Designing a minibinder for a TfoX N-terminal domain-containing protein

A phenylalanine on a loop, flanked by methionine and glycine, is the landmark of this site on a TfoX N-terminal domain-containing protein from Euzebya. The binder facing it is a helical miniprotein of 74 residues. All structures and binding effects here are computed, and none is measured.

Target sequence: MGEKGARLTADATARAEQLVEEWQPLGPVTSKKMFGGHGIFHDGSMFGMVDSKADVFLKARGEDSRVFEDAGSTKHGRMPYWSVPPTVADDEALLREWAQHAIDGIDR

Starting binder: DTIDEYLDDAEYYTKKYPGIDPKLRAKVVRLKNIARDIGNADKFDDKAEQRFLNAGMELTDAFDRYLAAVAAAQ

Predicted complex (target, then binder):
């Protein structure tokens, strides 16, 4: 991994650590390194992802993905993880609401 | 996507320095094949996603150790 890739990975780590801290009101939120970014877990179930470019994705399947589609989000490949629009990603309270939505969808 | 880029980088390094962790390249290739199969599947398979993500976390730990060993050998 080159110098540029190392800087991007550091940004992803900082973002994941920030989200884990900010999302504690949602319950036991943790993270684990994955593909140069981080998987984000609630009570051991993955509901989010910070990719190696520090972009945030949240899990949504079936009807739950409508909120993301309406906002113009895109899927991470064919996996049910959807990009978060910048207006949401930059608003701590709003992003937490979207994260709660993803967590609520884990058991569906 | 960034996962594809990560796997390509891991394959590049394990080809360039094959002696440090000789089995790591096979793990990278396996994950690339799983990613392709998920992308080509007619229906999304939650169990395939879980296997892919779990293997990805294991690979990430192994590749971090591999890169540390490469750096130490320089």

In the starting model, binder residues Ile3, Tyr6, Leu7, Leu31 and Phe52 surround that landmark, target Phe35. The binder's third helix runs across target Lys33, Met34 and Pro80. Each variant is compared with the parent sequence, the best design so far, and its changes are carried forward only where stated.

Problem. Is M57F predicted to bind better than the parent sequence, worse, or the same?

Solution. Worse. Binder Met57, in the third helix, rests against target Lys32, Met34 and Phe41. Phenylalanine keeps these neighbours and adds target Lys33, but binder Leu7 loses target Phe35. A rigid ring may fit here less comfortably than a flexible chain.

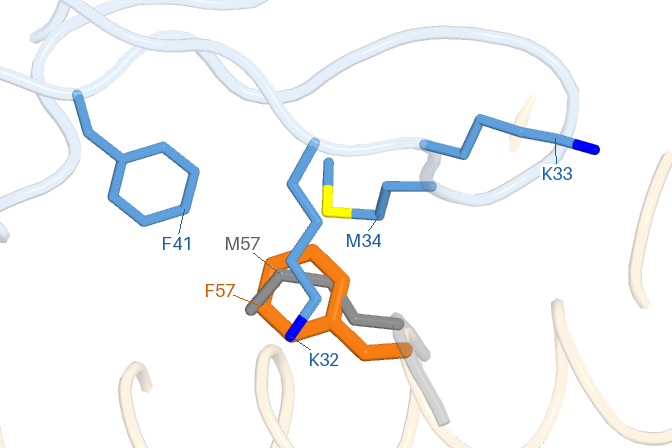
M57F beside target Lys32, Lys33, Met34 and Phe41, with the old side chain gray, the new one orange and target residues blue. Only one of the repeated predictions is pictured each time, with dashes for its possible hydrogen bonds; the text goes by what most predictions agree on, which may be fewer bonds.

Problem. Would I38T+T60M be expected to tighten or loosen the grip on the target?

Solution. Loosen it greatly, with no reliable binding arrangement found. Binder Ile38, in the second helix, only grazes target Arg78. Binder Thr60, in the third, touches target Lys33 and Met34 and hydrogen-bonds to the Phe35 backbone. Methionine lacks the hydroxyl for such a bond, a plausible cause, though the changes are not tested separately.

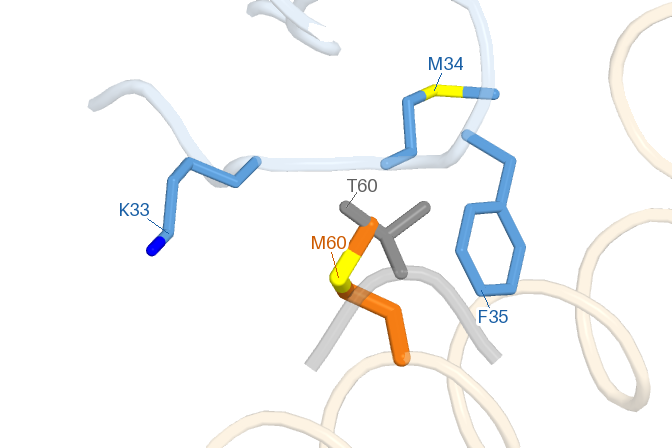
T60M with target Lys33, Met34 and Phe35.

Problem. Is the predicted effect of E49M+M57F on affinity enhancing, neutral or detrimental?

Solution. Strongly detrimental. Binder Glu49, in the third helix, lies against target Pro80 and hydrogen-bonds to Tyr81, whereas methionine meets only target Met79. Binder Phe57 reaches more of the target, including Met46, but the binder shifts and its Ile3 leaves target Phe35 and His76. The penalty exceeds that of M57F alone, suggesting that E49M contributes.

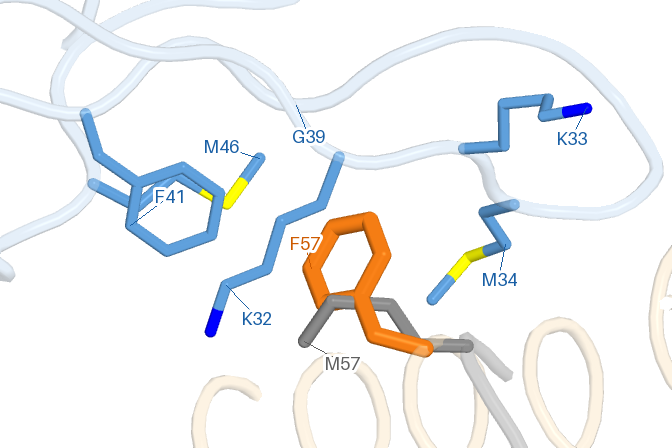
M57F with target Lys32, Lys33, Met34, Gly39, Phe41 and Met46.

Problem. Does E49M alone give better, worse or unchanged predicted binding?

Solution. Far worse, and the binder can no longer be placed with confidence. Methionine is about as long as glutamate but lacks the carboxylate that bonds to target Tyr81. The position appears to need more than reach.

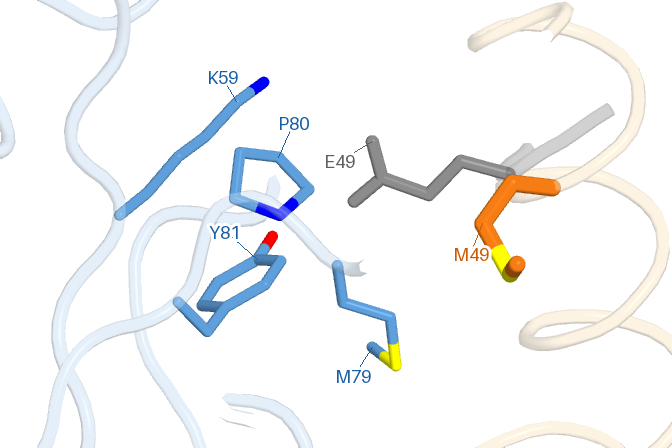
E49M with target Lys59, Met79, Pro80 and Tyr81.

Problem. Would D1E tighten or loosen the modelled grip?

Solution. Loosen it. Asp1, at the binder's tip, leans on target His76. The longer glutamate only brushes His76 and target Asp51, Ser52 and Lys53. Binder Thr2 loses target Lys53, although binder Asp46 gains a salt bridge to target Lys59. With the charge preserved, the extra length probably unsettles the tip.

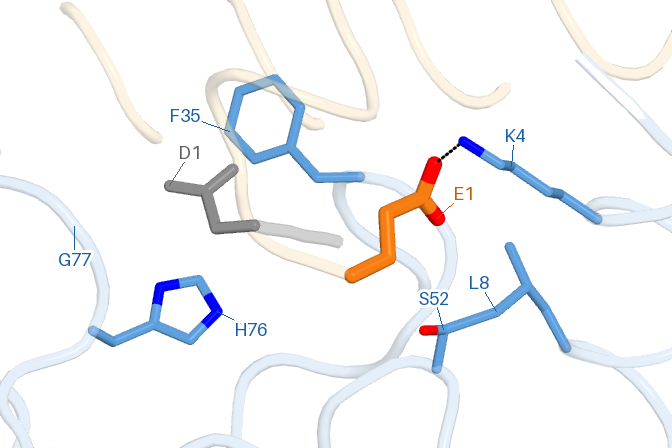
D1E with nearby target residues, including Phe35, Ser52, His76 and Gly77.

Problem. Classify the computed effect of E49A on affinity: enhancing, neutral or detrimental?

Solution. Strongly detrimental. Alanine cannot bond to target Tyr81 and scarcely reaches Met79 and Pro80. The binder shifts, its Ile3 trading target Phe35 and His76 for Met79. Both small and long nonpolar replacements fare badly, so the carboxylate probably helps hold the binder in position.

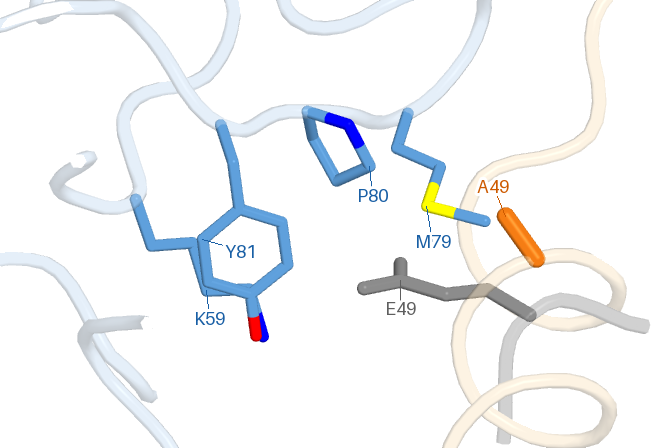
E49A with target Lys59, Met79, Pro80 and Tyr81.

Problem. Is I3A predicted to bind better, worse or the same?

Solution. Better, and it becomes the parent sequence. In the first helix, alanine keeps target Phe35 but gives up His76. Binder Ala35 now meets Phe35 too, and the backbone of binder Asp42 bonds to target Arg78. Binder Phe44 loses target Pro80, and binder Glu49 loses its Tyr81 bond but pairs with target Lys59. The gain may come from this resettling.

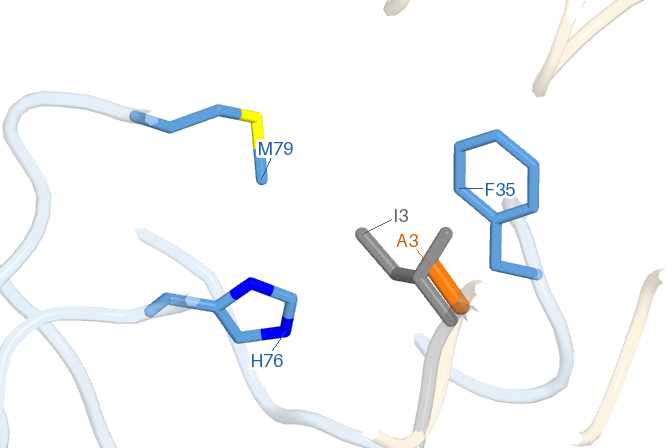
I3A with target Phe35, His76 and Met79.

Problem. In this new parent sequence, would E49M be expected to tighten or loosen the grip?

Solution. Loosen it greatly, leaving no dependable model of the complex. Binder Glu49 here touches target Pro80 and forms a salt bridge with Lys59, which neutral methionine cannot do. The glutamate's partner has changed, but its polar end still seems essential.

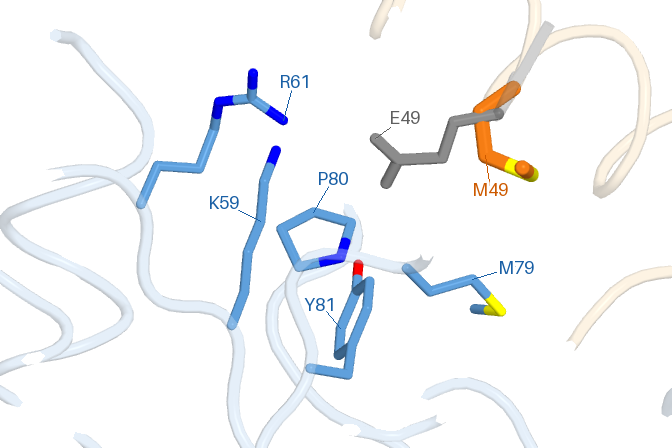
E49M with target Lys59, Arg61, Met79, Pro80 and Tyr81.

Problem. Is E49A+L53R enhancing, neutral or detrimental for predicted affinity?

Solution. Strongly detrimental, with the binder's placement uncertain. Alanine removes the bridge to target Lys59. Arginine brings a charge to where binder Leu53, in the third helix, nestles among target Met34, Met46 and Met79. That looks unfavorable, but E49A is already damaging in the starting binder, so the arginine's share is unknown.

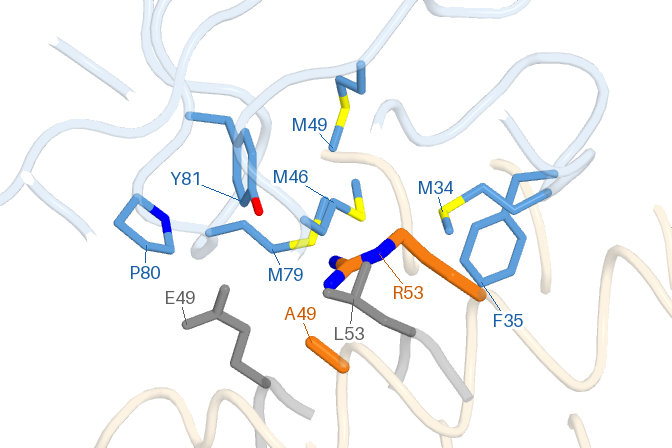
L53R+E49A laid onto the parent's pose, with target residues including Met34, Met46, Met79, Pro80 and Tyr81.

Problem. Should D1S+D42E make modelled binding better, worse or the same?

Solution. Far worse. Position 1 has only glancing contact as either aspartate or serine. In the binder loop after the second helix, Asp42 bonds through its backbone to target Arg78, while glutamate makes no lasting contact. Binder Phe44 also leaves Arg78 for Pro80, and binder Ala35 loses target Phe35 as binder Leu31 gains it. An altered loop shape is a possible cause, though neither change is isolated.

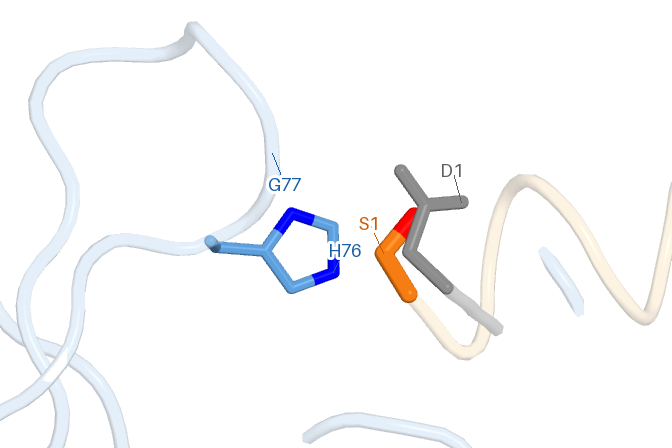
D1S with target His76 and Gly77.

Problem. Would A3V+A35L tighten or loosen the predicted grip?

Solution. Neither, likely. Binder Val3 keeps target Phe35 and adds His76, while binder Leu35, in the second helix, touches Phe35 as alanine does. The space around the ring seems to accept larger nonpolar groups, with no clear benefit from this pair.

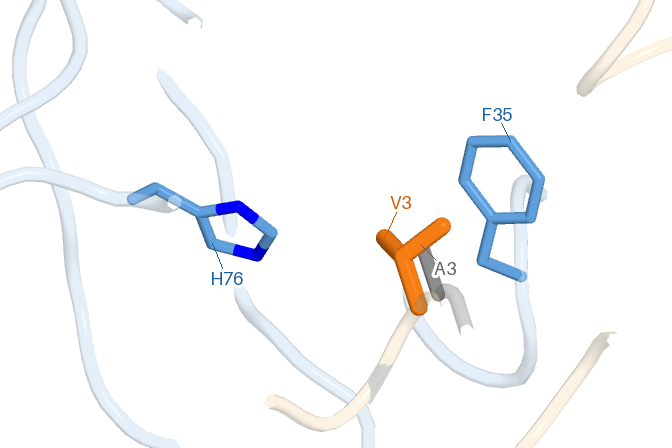
A3V with target Phe35 and His76.

Problem. Classify the expected effect of T2Y+Y6R on affinity: enhancing, neutral or detrimental?

Solution. Strongly detrimental. In the first helix, binder Thr2 touches target Asp51 and Lys53; tyrosine keeps Asp51 and spreads onto Phe35, Gly36, Met49 and His76. Binder Tyr6 covers target Phe35 and Gly36, but arginine keeps only Phe35. Binder Glu49 also loses its bridge to target Lys59. Either crowding at position 2 or losing the flat ring at position 6 could be responsible.

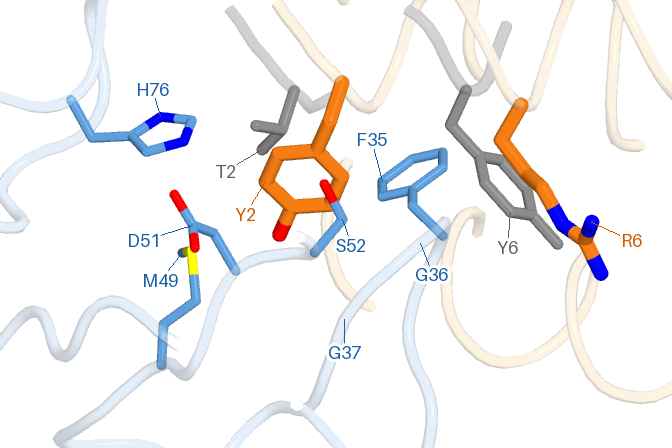
T2Y+Y6R with target residues including Phe35, Gly36, Met49, Asp51 and His76.

Problem. Is A41I+K43M predicted to bind better, worse or the same?

Solution. Far worse. In the binder loop, the Ala41 backbone bonds to target Arg78, which binder Lys43 skims. Isoleucine only skims it, methionine has no regular partner, and the backbone bond from binder Asp42 disappears too. The nonpolar pair may reshape the loop, outweighing a restored bond between binder Glu49 and target Tyr81.

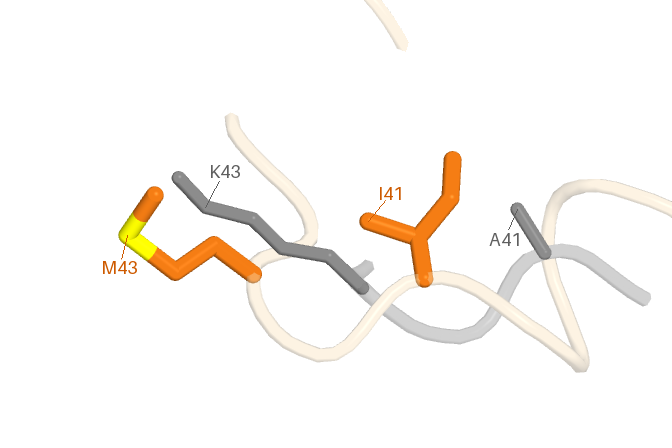
A41I+K43M with the old binder laid onto the new pose, and no target residue close enough to be drawn.

Problem. Would E5R+E49K be expected to tighten or loosen the grip?

Solution. Loosen it greatly, and no trustworthy arrangement emerges. Binder Glu5, in the first helix, is only fleetingly near target Lys53. Lysine at binder position 49 would face target Lys59 with like charge. Repulsion there fits the other results at this position, although E5R may contribute.

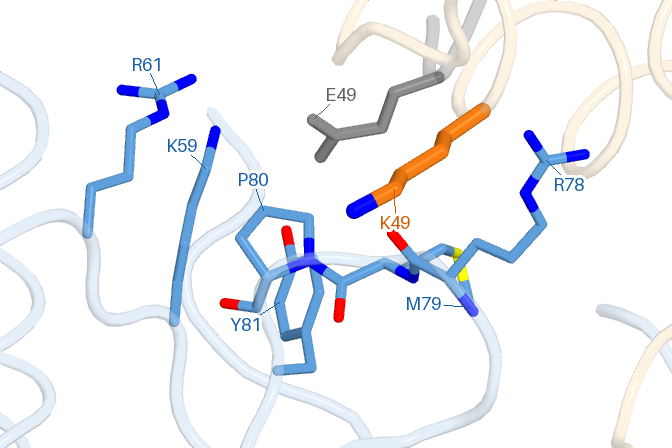
E49K laid onto the parent's pose, with target Lys59, Arg61, Arg78, Met79, Pro80 and Tyr81.

Problem. Is the modelled effect of T2L+L67I on affinity enhancing, neutral or detrimental?

Solution. Detrimental. Leucine at binder position 2 keeps target Asp51 but loses Lys53, and small, polar threonine may suit these charged neighbours better. Position 67, in the third helix, has no persistent target contact as either residue, but an indirect effect remains possible.

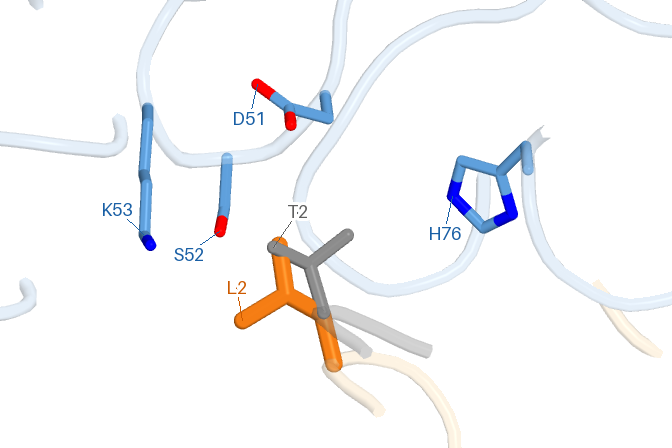
T2L with target Asp51, Ser52, Lys53 and His76.

Problem. Does L53Y give better, worse or unchanged predicted binding?

Solution. Far worse. Tyrosine keeps leucine's contacts with target Met34, Met46 and Met79 and adds Tyr81, to which binder Glu49 also bonds again. However, binder Asp42 loses its backbone bond to target Arg78. The ring and its hydroxyl are probably too bulky or too polar for this methionine patch.

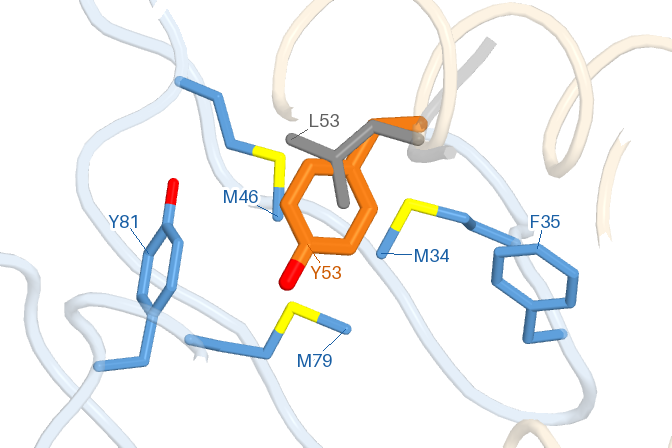
L53Y with target Met34, Phe35, Met46, Met79 and Tyr81.

Problem. Would A3I+K32L tighten or loosen the computed grip?

Solution. Tighten it, and this variant becomes the parent sequence. Restored binder Ile3 touches target His76 as well as Phe35, while binder Leu53 loses target Met79. Binder position 32, in the second helix, has no stable target contact as lysine or leucine. The contacts do not readily explain the gain; leucine may steady the binder's own fold.

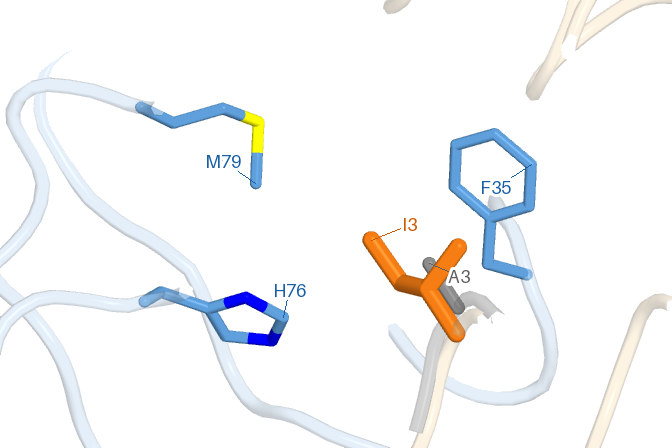
A3I with target Phe35, His76 and Met79.

Problem. Classify the predicted effect of Y6H+F44E on affinity: enhancing, neutral or detrimental?

Solution. Strongly detrimental. Binder His6 keeps tyrosine's contacts with target Phe35 and Gly36. In the binder loop, Phe44 lies against target Arg78 and Met79, whereas glutamate makes a backbone bond to target Arg61. Binder Ala41 and Asp42 lose their bonds to Arg78, though binder Asn40 gains one, and binder Asp64 loses its bridge to target Lys33. The phenyl ring may support the loop, but the changes are not separated.

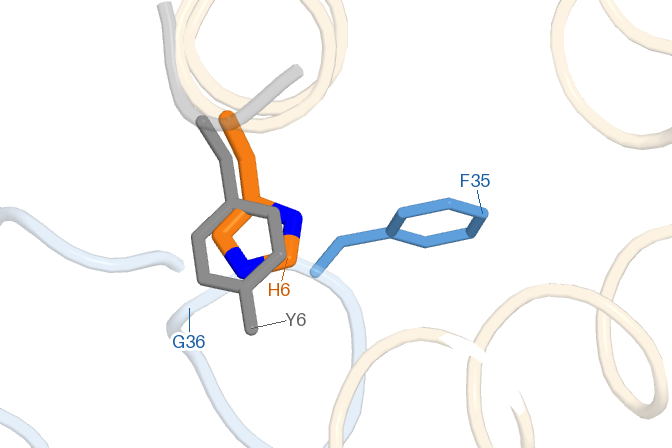
Y6H with target Phe35 and Gly36.

Problem. Is A41G expected to bind better than the parent sequence, worse, or the same?

Solution. About the same, so it is not kept. Binder Gly41 preserves the bond to target Arg78, as suits an interaction made by the backbone. Binder Asp42 loses its bond to Arg78, while binder Ile3 gains target Met79. The alanine methyl group appears dispensable.

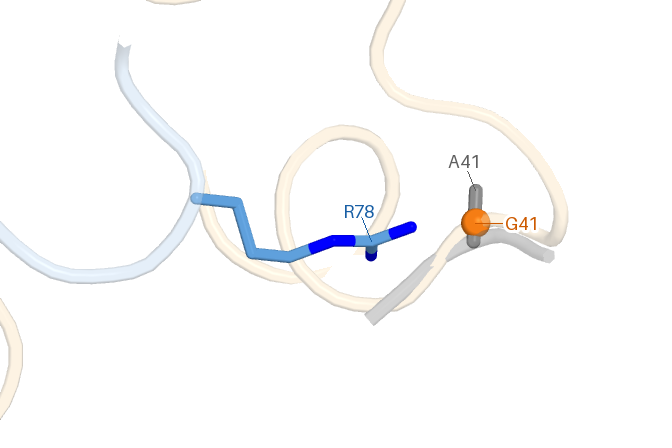
A41G with target Arg78.

The best design overall is the one produced by A3I+K32L.

Final binder: DTIDEYLDDAEYYTKKYPGIDPKLRAKVVRLLNIARDIGNADKFDDKAEQRFLNAGMELTDAFDRYLAAVAAAQ

Its interface is confidently modelled, and it is predicted to bind far better than the starting binder. Because position 3 has returned to isoleucine, K32L is the only net change, and its benefit is presumably indirect.

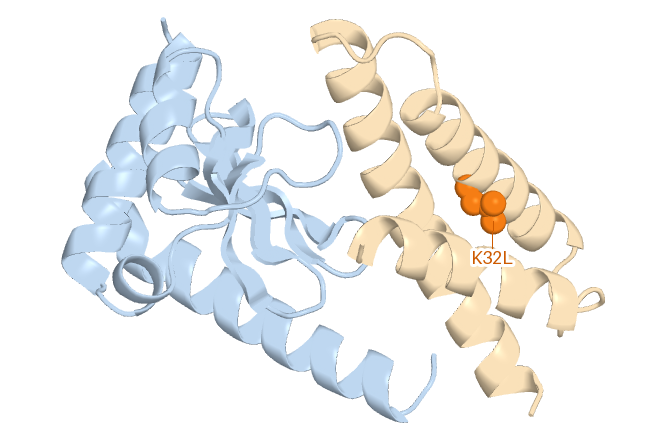
The whole final complex, with the target pale blue, the binder pale orange and the side chain that differs from the start as orange spheres.

The predictions favor nonpolar cover for target Phe35, supplied by binder Ile3, Tyr6, Leu7, Ala35 and Phe52, with some freedom of size at positions 3 and 35. Around target Met34, they favor leucine at binder position 53 and methionine at 57 over the aromatic rings tried. Binder Thr60 adds a hydrogen bond to the target backbone, and leucine is preferred to lysine at binder position 32.

The clearest predicted requirement is glutamate at binder position 49, which in the final model bridges to target Lys59 and Arg61. Binder Asp46 and Asp64 likewise pair with target Arg61 and Lys33. Target Arg78 is held by the backbones of binder Gly39, Ala41 and Asp42, with binder Phe44 alongside. The predictions argue against removing or reversing the charge at 49, enlarging binder Asp1 or Thr2, and disturbing the loop that holds Arg78, although the evidence on Thr2 and the loop comes largely from paired changes.